# Antibody Fv design against ferrous iron transport protein A

The target is ferrous iron transport protein A from an unclassified Clostridium, possibly a single domain of it.

Target sequence: MSIVDLRPGENGYIYNIKCDDKLSKRLLALGCIEGTKVTFKASAPLGDPVIINIRGFDLAIRKKDAKNIHIKEA

Starting Fv, numbered sequentially along each chain: VH: EVKLVESEGGLVQPGSSMKFSCTASGFTFSEAMMAWVRQVPGKGLEWVANIDPGLGLTDYLDSLKSRFIISRDNAKNILYLQMSSLKSEDTATYYCARIGTGNALAYWGQGTTLTVSS VL: DIVMTQSQKFMSTSVGDRVSVTCKASQNIVFLLAWYQQKPGQSPKALIYSATKRLSGVPDRFTGSGSGTDFTLTINNVQSEDLAYFCQQSLGFTLTFGGGTKLEIK

Modelled complex:
């Protein structure tokens, strides 16, 4: 499952990240590794981008990239 | 207790360079996203740059990215702002700040003043 | 980039009043908005994050509301030291401040 399978307020735990180099490096810089808790916060009205919270930081990411952030349920 | 202390400001001529430092204490600096924000006297706030935790990525106000460099030394807990080709428009108070929960700047230094005469 | 507009630069009010400071984003920023207070001679102080949530130690007389493009900071029981208020968006990896709203206390 990926971030896009979460509802607002739901948590997931990072299993694998298959995003492009720039986004992957940004996530690593924020301390986003396997086992890191991610919270789905909301999406913009058209469903893109989505807002997630990692370690207290809110990130807007494209839905296409969110599909490549794989999670395990809480 | 979180504390951010900017280095001493100065008066410089147009075209000069200046480097500010900000010494951080009271938190794990290497895990914090940091920013510089400036304020022209009597005016509003202007974000200058931020730098991700660790050896992190940087983002800049577009108009400044060719002249300003944000950097950090995690071993010394110091945030830097290197400014070059200074213009009179760069005259402002510069604040060191920590980006926290919800991307808010929860902690600010006291500010340091740069005056670019002319 | 995203432009944050605070259409009222100055607002006249009196101690004890209720005042609303508005902020408009040039595009939908969902809830990624913070509010700051700045008193004369002091560094800014964060009041609200995520559009509606108060930071620790911030009095409940400060209330944030709105989402999308239109946001409001409501200040109840205005104090004599209340001066300037700024909004800030954080969609993406850049921050942008509004131009600020200065309260003129009678």
């Amino acid at each position: 499952m990926s971030i896009v399978d979460l509802r607002p307020g739901e948590n997931g735990y990072i299993y694998n990240i298959k995003c492009d180099d720039k986004l992957s490096k940004r996530l690593l810089a924020l301390g986003c590794i396997e086992g890191t808790k991610v919270t789905f916060k909301a999406s913009a009205p058209l469903g893109d981008p989505v807002i997630i919270n990692i370690r207290g930081f809110d990130l807007a990411i494209r839905k296409k990239d969110a599909k490549n952030i794989h999670i395990k349920e809480a | 207790e979180v504390k951010l202390v900017e280095s001493e400001g100065g008066l410089v001529q147009p075209g000069s360079s200046m480097k500010f430092s900000c010494t951080a204490s009271g938190f794990t600096f290497s895990e914090a996203m940091m920013a510089w924000v400036r304020q022209v006297p009597g005016k509003g706030l202007e974000w200058v740059a931020n730098i991700d935790p660790g050896l992190g990525l940087t983002d800049y106000l577009d108009s400044l990215k060719s002249r300003f460099i944000i950097s950090r030394d995690n071993a010394k807990n110091i945030l830097y702002l290197q400014m070059s080709s200074l213009k009179s428009e760069d005259t402002a108070t510069y604040y060191c700040a920590r980006i926290g929960t919800g991307n808010a700047l929860a902690y600010w230094g006291q500010g340091t003043t740069l005056t670019v005469s002319s | 980039d995203i432009v944050m507009t605070q259409s009222q630069k100055f607002m006249s009010t009196s101690v004890g009043d209720r005042v609303s400071v508005t902020c408009k984003a040039s595009q939908n920023i969902v809830f990624l908005l913070a509010w700051y207070q700045q008193k004369p001679g002091q560094s800014p102080k964060a009041l609200i994050y995520s559009a509606t949530k108060r930071l620790s130690g911030v009095p409940d007389r400060f209330t944030g509301s709105g989402s999308g493009t239109d946001f409001t900071l409501t200040i109840n029981n205005v104090q004599s030291e209340d001066l300037a208020y700024f909004c800030q968006q954080s969609l993406g990896f850049t921050l942008t401040f509004g131009g600020g709203t200065k309260l003129e206390i009678k």

All structures and binding effects described here are predicted by computation, and none has been measured.

## Variant 1: heavy-chain L57V

Heavy-chain L57V scores about level with the starting design, which remains the parent sequence. In CDR-H2, L57 packs against R26 on a target helix. The shorter valine keeps that contact and adds target K22 and K25, while heavy-chain D59 gains a salt bridge to K22. These extra contacts bring no clear benefit.

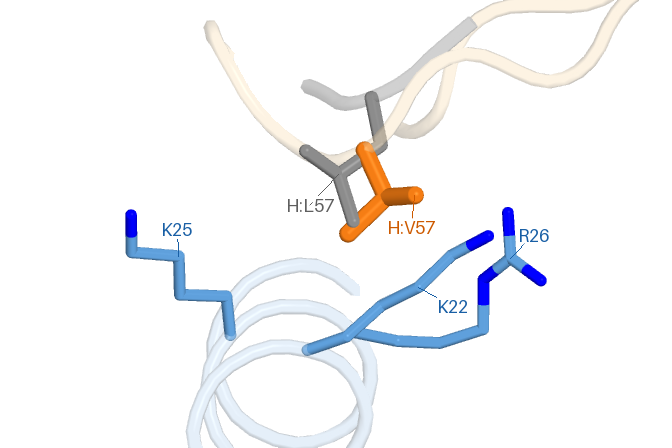
Heavy-chain L57V, with the old side chain in gray, the new one in orange and target K22, K25 and R26 in blue. Only one of the repeated predictions is pictured each time, with dashes for its possible hydrogen bonds; a bond that most other predictions lack is treated as absent in the text.

## Variant 2: heavy-chain P53S/light-chain F31Y

The P53S/F31Y pair is inferior by the score and is dropped. In the parent sequence, heavy-chain P53 rests on target L30, and light-chain F31 in CDR-L1 lies against target K41, A42 and I51. Both edits add a hydroxyl at a largely nonpolar contact, and serine also loosens the backbone. The variant cannot be placed reliably on the target, so neither edit can be singled out.

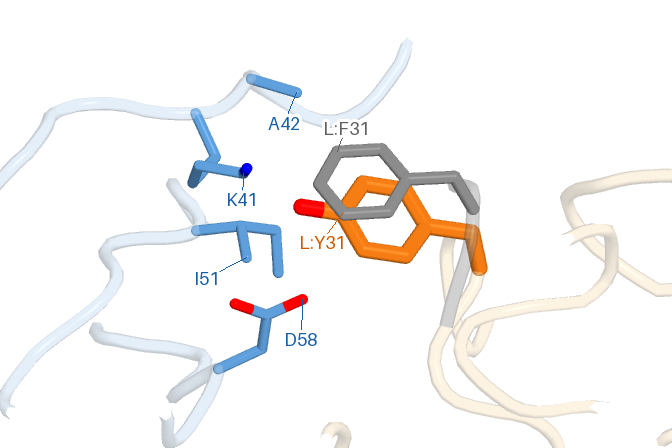
Light-chain F31Y with target K41, A42, I51 and D58.

## Variant 3: heavy-chain L57N/light-chain S50V

By the score, L57N/S50V is far inferior, and the parent sequence stands. Heavy-chain L57 offers a nonpolar surface to target R26, while light-chain S50 in CDR-L2 only grazes target D58. No dependable binding mode emerges for the variant. An amide may suit the first site poorly, or a branched hydrophobe the second.

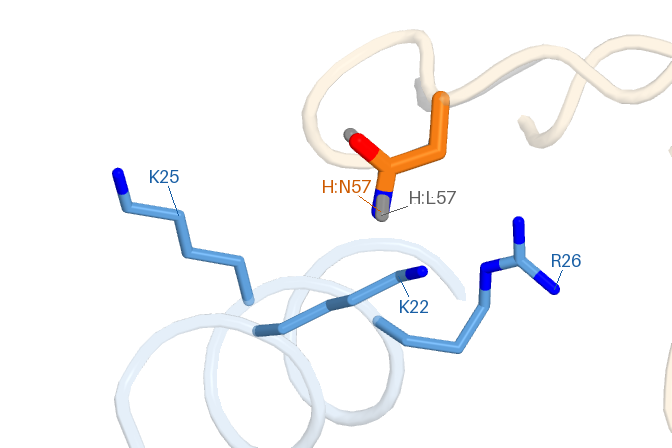
Heavy-chain L57N, laid onto the parent's pose, with target K22, K25 and R26.

## Variant 4: heavy-chain G54F/T101Q

Heavy-chain G54F/T101Q is superior by the score and becomes the parent sequence. G54 in CDR-H2 has no lasting contact with the target. F54 packs against target A29, L30, G31 and R55, and its backbone hydrogen-bonds to that of A29. Heavy-chain L57 also reaches A29, although heavy-chain P53 leaves L30.

In CDR-H3, Q101 only brushes target G56, as T101 does. A ring covering the nonpolar end of the target helix is thus the likelier source of the gain, though the edits are not tested separately.

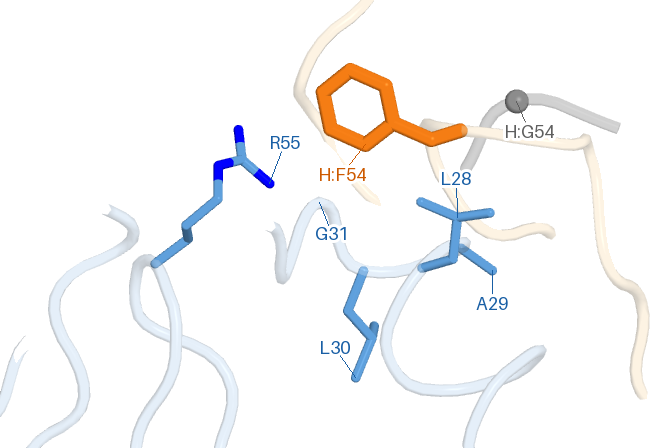
Heavy-chain G54F with target L28, A29, L30, G31 and R55.

## Variant 5: heavy-chain P53F/L57I

Heavy-chain P53F/L57I proves inferior by the score and is not kept. I57 meets the same target residues as leucine: K25, R26 and A29. P53 only skims target A29 and R55, whereas F53 packs against target L30 and F57. Meanwhile heavy-chain F54 gives up L30 and R55 and picks up target L28, which suggests that the adjacent rings compete for one patch.

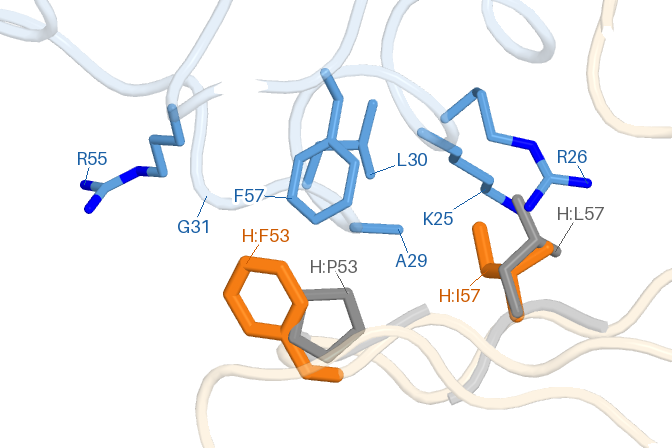
Heavy-chain P53F/L57I with target K25, R26, A29, L30, G31, R55 and F57.

## Variant 6: heavy-chain D52E/F54T

The score rates heavy-chain D52E/F54T inferior, so the parent sequence is unchanged. In CDR-H2, E52 preserves the aspartate's salt bridge to target R26 and moves its packing from target A29 to L30. T54 hydrogen-bonds to the A29 backbone but loses the ring's packing on target A29, L30, G31 and R55. That lost cover is the more plausible cost, although the longer acid may contribute.

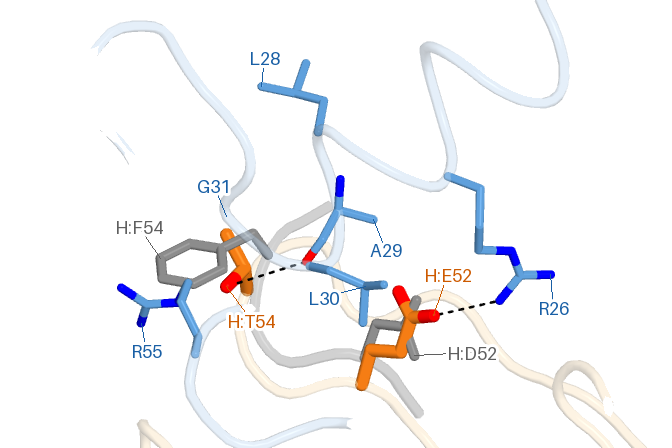
Heavy-chain D52E/F54T with target R26, L28, A29, L30, G31 and R55.

## Variant 7: heavy-chain N103H

On its own, heavy-chain N103H is far inferior by the score and is discarded. N103 in CDR-H3 packs against target D58 and hydrogen-bonds to its backbone, along a strand. With histidine there, the model no longer settles on a trustworthy complex. A bulkier ring probably cannot reproduce the small amide's hydrogen-bond geometry, which points to N103 as an anchor.

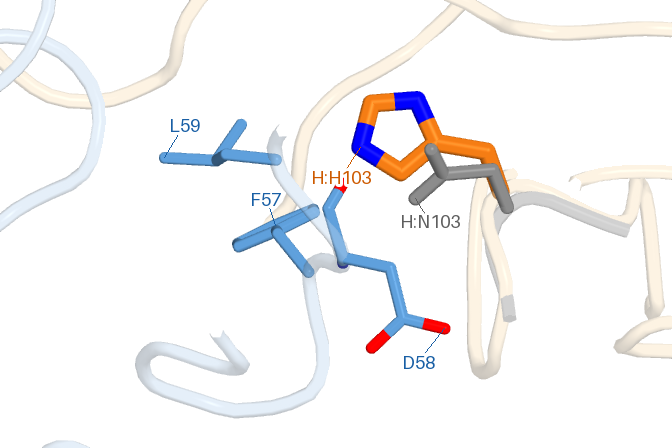
Heavy-chain N103H with target F57, D58 and L59.

## Variant 8: heavy-chain D52N/light-chain F31Y

D52N/F31Y comes out inferior by the score and is set aside. Heavy-chain N52 still packs against target A29 but, being neutral, loses the salt bridge to target R26. The bridge from heavy-chain E31 to target R55 also disappears. Light-chain Y31 touches target A42 and I51 just as phenylalanine does. Losing the ion pairs without new packing may explain the decline, but F31Y appears in two inferior variants and could share the blame.

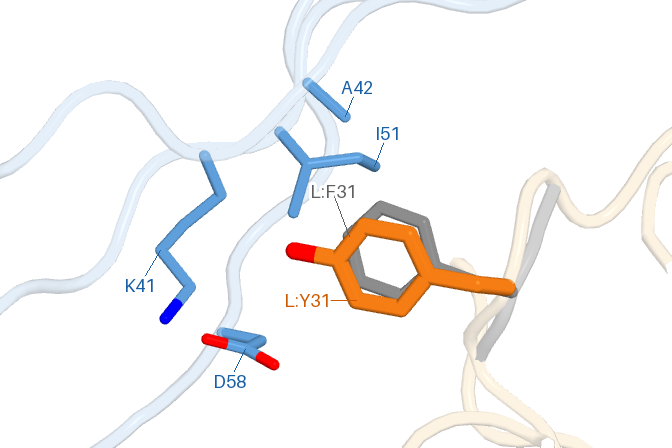
Light-chain F31Y with target K41, A42, I51 and D58.

## Variant 9: light-chain F31I/L32H

Light-chain F31I/L32H is far inferior by the score, leaving the parent sequence in place. Both CDR-L1 residues normally lie on target I51, with F31 also touching target A42 and L32 touching target D58. The variant's position on the target is too uncertain to assign contacts. A polar ring may fit poorly where leucine meets I51, but the effect of F31I cannot be separated out.

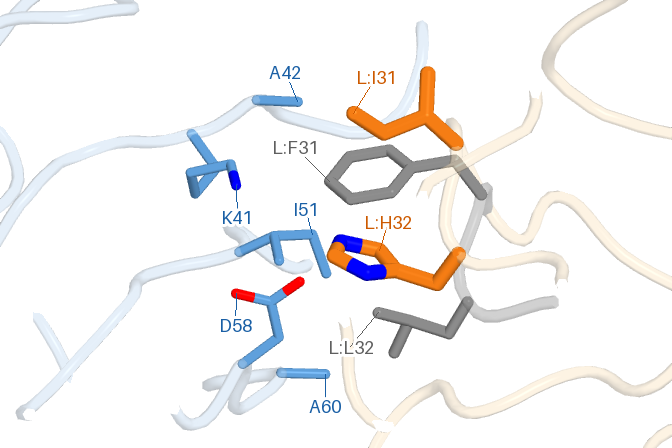
Light-chain F31I/L32H with target K41, A42, I51, D58 and A60.

## Variant 10: heavy-chain L57Y/light-chain F93D

The L57Y/F93D variant is inferior by the score and goes no further. Heavy-chain Y57 keeps target R26 and A29 but loses K25. Light-chain F93 in CDR-L3 packs against target R26, L30, F57 and L59, whereas D93 has only a glancing contact with R26. Heavy-chain D52 gains packing on R26, but heavy-chain D59 loses its salt bridge to it. The broken bridge and a charge beside a nonpolar patch are both possible costs.

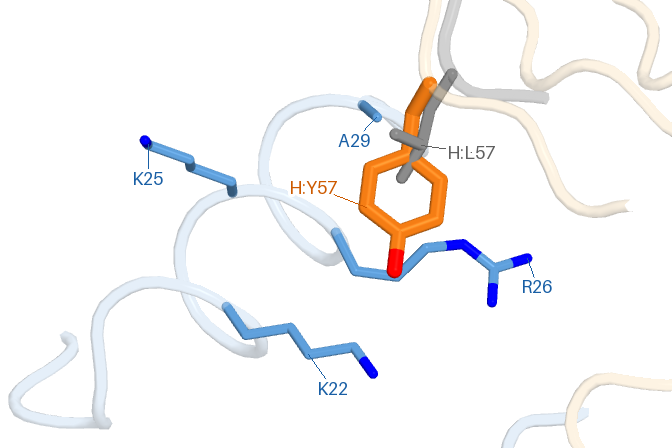
Heavy-chain L57Y with target K22, K25, R26 and A29.

## Variant 11: heavy-chain G56D/light-chain F31T

By the score, G56D/F31T is superior, and both edits enter the parent sequence. Heavy-chain position 56 in CDR-H2 has no persistent target contact as either residue. Light-chain T31 gives up the ring's packing on target A42 and I51, only just reaching the latter.

The new contacts lie elsewhere: heavy-chain D52 packs on target R26, heavy-chain P53 on target F57, and light-chain V30 on target P49. The smaller threonine may let the Fv settle differently, or D56 may complement the basic target helix from a distance. The edited residues' own contacts do not explain the gain.

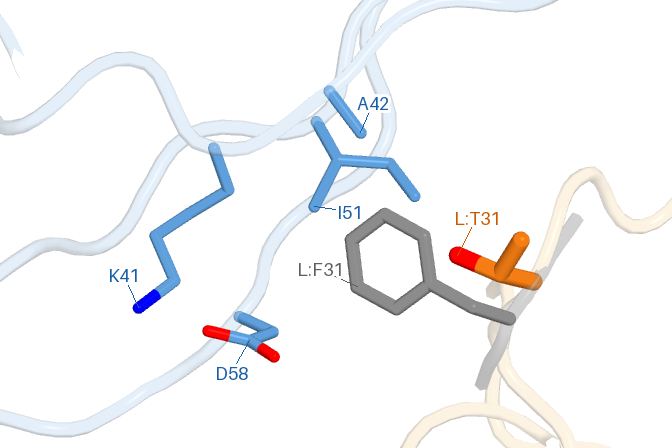
Light-chain F31T with target K41, A42, I51 and D58.

## Variant 12: heavy-chain D52Y

Heavy-chain D52Y is superior by the score and is carried forward as the parent sequence. D52 forms a salt bridge with target R26 and packs against it and A29. Y52 trades the bridge for a hydrogen bond to R26 and extends the packing to target L30. Light-chain G92 also gains a backbone hydrogen bond to R26.

This single edit shows that position 52 needs no negative charge. Tyrosine probably succeeds by giving the arginine a polar partner while covering the nonpolar helix face, a combination that asparagine does not achieve in variant 8.

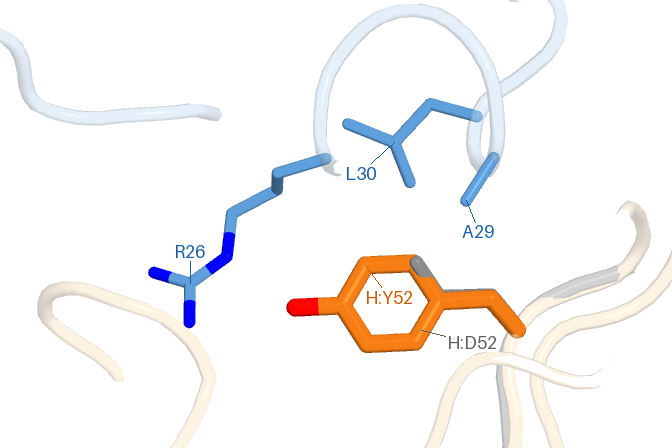
Heavy-chain D52Y with target R26, A29 and L30.

## Variant 13: light-chain G92S

Light-chain G92S leaves the score essentially unchanged and is not adopted. The backbone of G92 in CDR-L3 hydrogen-bonds to target R26, whereas S92 only grazes that residue. The bond seems dispensable, perhaps because the heavy chain already engages R26.

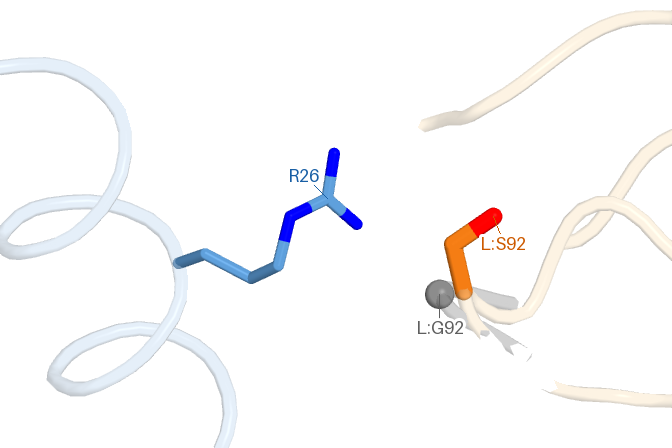
Light-chain G92S with target R26.

## Variant 14: heavy-chain G100T

Heavy-chain G100T is roughly tied with the parent sequence, which is retained. Glycine and threonine at this CDR-H3 position both make only marginal contact with target G56. The added side chain apparently fits but finds nothing useful to engage.

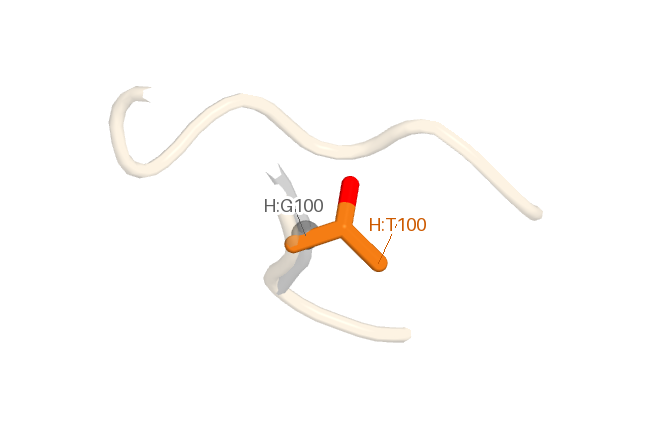
Heavy-chain G100T, with no target residue near enough to draw.

## Variant 15: light-chain K53N

The score hardly moves with light-chain K53N, so the parent sequence keeps its lysine. K53 in CDR-L2 sits near the like charge of target K41, while N53 has no stable target contact. The hydrogen bond from light-chain G92 to target R26 is also lost. Any repulsion between the lysines may be weak, or its relief may be offset by that loss.

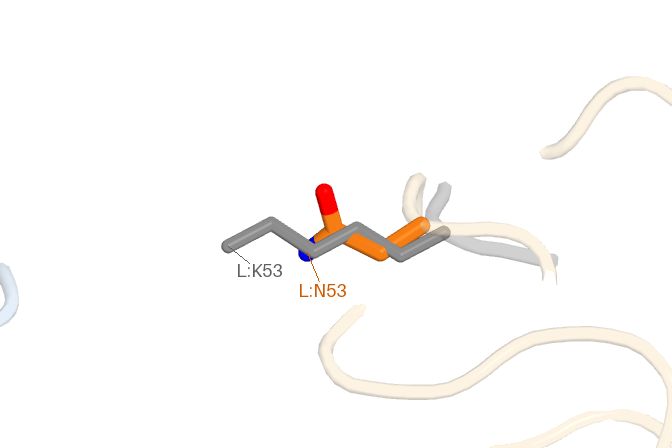
Light-chain K53N, with no target residue close enough to show.

## Variant 16: light-chain F93H

Light-chain F93H scores on a par with the parent sequence and is not taken up. F93 packs against target L30 and L59, whereas H93 lies against target R26. Light-chain V30 loses target P49, and light-chain G92 loses its bond to R26. The new contact may compensate, and the tie suggests that the nonpolar packing of F93 is not essential.

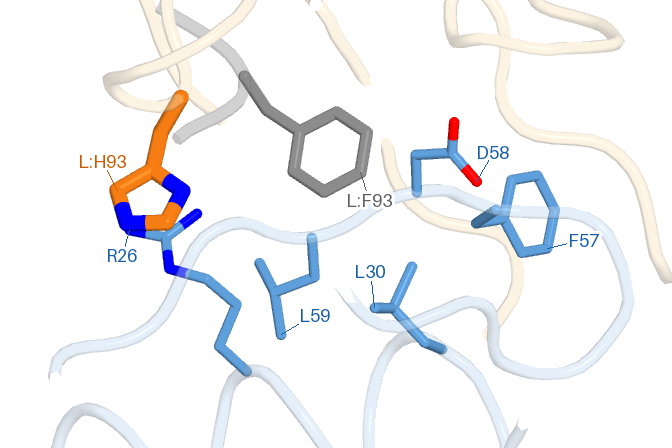
Light-chain F93H with target R26, L30, F57, D58 and L59.

## The resulting design

Variant 12 is the best overall, carrying heavy-chain D52Y/G54F/G56D/T101Q and light-chain F31T. It is far superior to the starting design by the score, and its interface is predicted with confidence.

Final sequence: VH: EVKLVESEGGLVQPGSSMKFSCTASGFTFSEAMMAWVRQVPGKGLEWVANIYPFLDLTDYLDSLKSRFIISRDNAKNILYLQMSSLKSEDTATYYCARIGQGNALAYWGQGTTLTVSS VL: DIVMTQSQKFMSTSVGDRVSVTCKASQNIVTLLAWYQQKPGQSPKALIYSATKRLSGVPDRFTGSGSGTDFTLTINNVQSEDLAYFCQQSLGFTLTFGGGTKLEIK

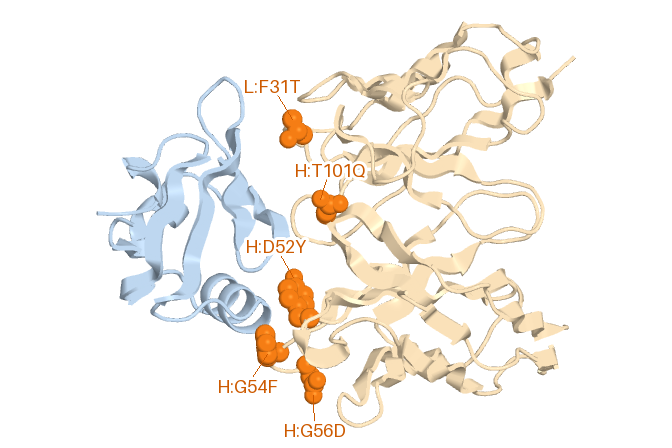
The whole final complex, with the target in pale blue, the binder in pale orange and side chains that differ from the start as orange spheres.

## What the predictions favor against this target

On the target helix from K25 to L30, the predictions favor aromatic cover from CDR-H2. Heavy-chain Y52 supplies both packing and a hydrogen bond to target R26, and heavy-chain F54 covers the end of the helix. Heavy-chain position 57 accepts leucine or valine. Around them, heavy-chain D59 and E31 pair with target R26 and R55, and heavy-chain M33 and P53 rest on target F57.

Along the target strands, the predictions favor a small amide at heavy-chain 103 for the backbone of target D58. Aliphatic light-chain V30 and L32 cover target I51, and light-chain L91 meets target A60. Light-chain position 31 needs no ring, and threonine serves in the best design. Light-chain 93 accepts phenylalanine or histidine, while the edits tried at light-chain 53 and 92 and heavy-chain 100 make little difference.

The clearest thing to avoid is histidine at heavy-chain 103. Evidence from paired edits is less certain, but it also cautions against a second ring at heavy-chain 53, threonine in place of heavy-chain F54, asparagine at heavy-chain 52 or 57, and tyrosine at light-chain 31, histidine at light-chain 32 or aspartate at light-chain 93.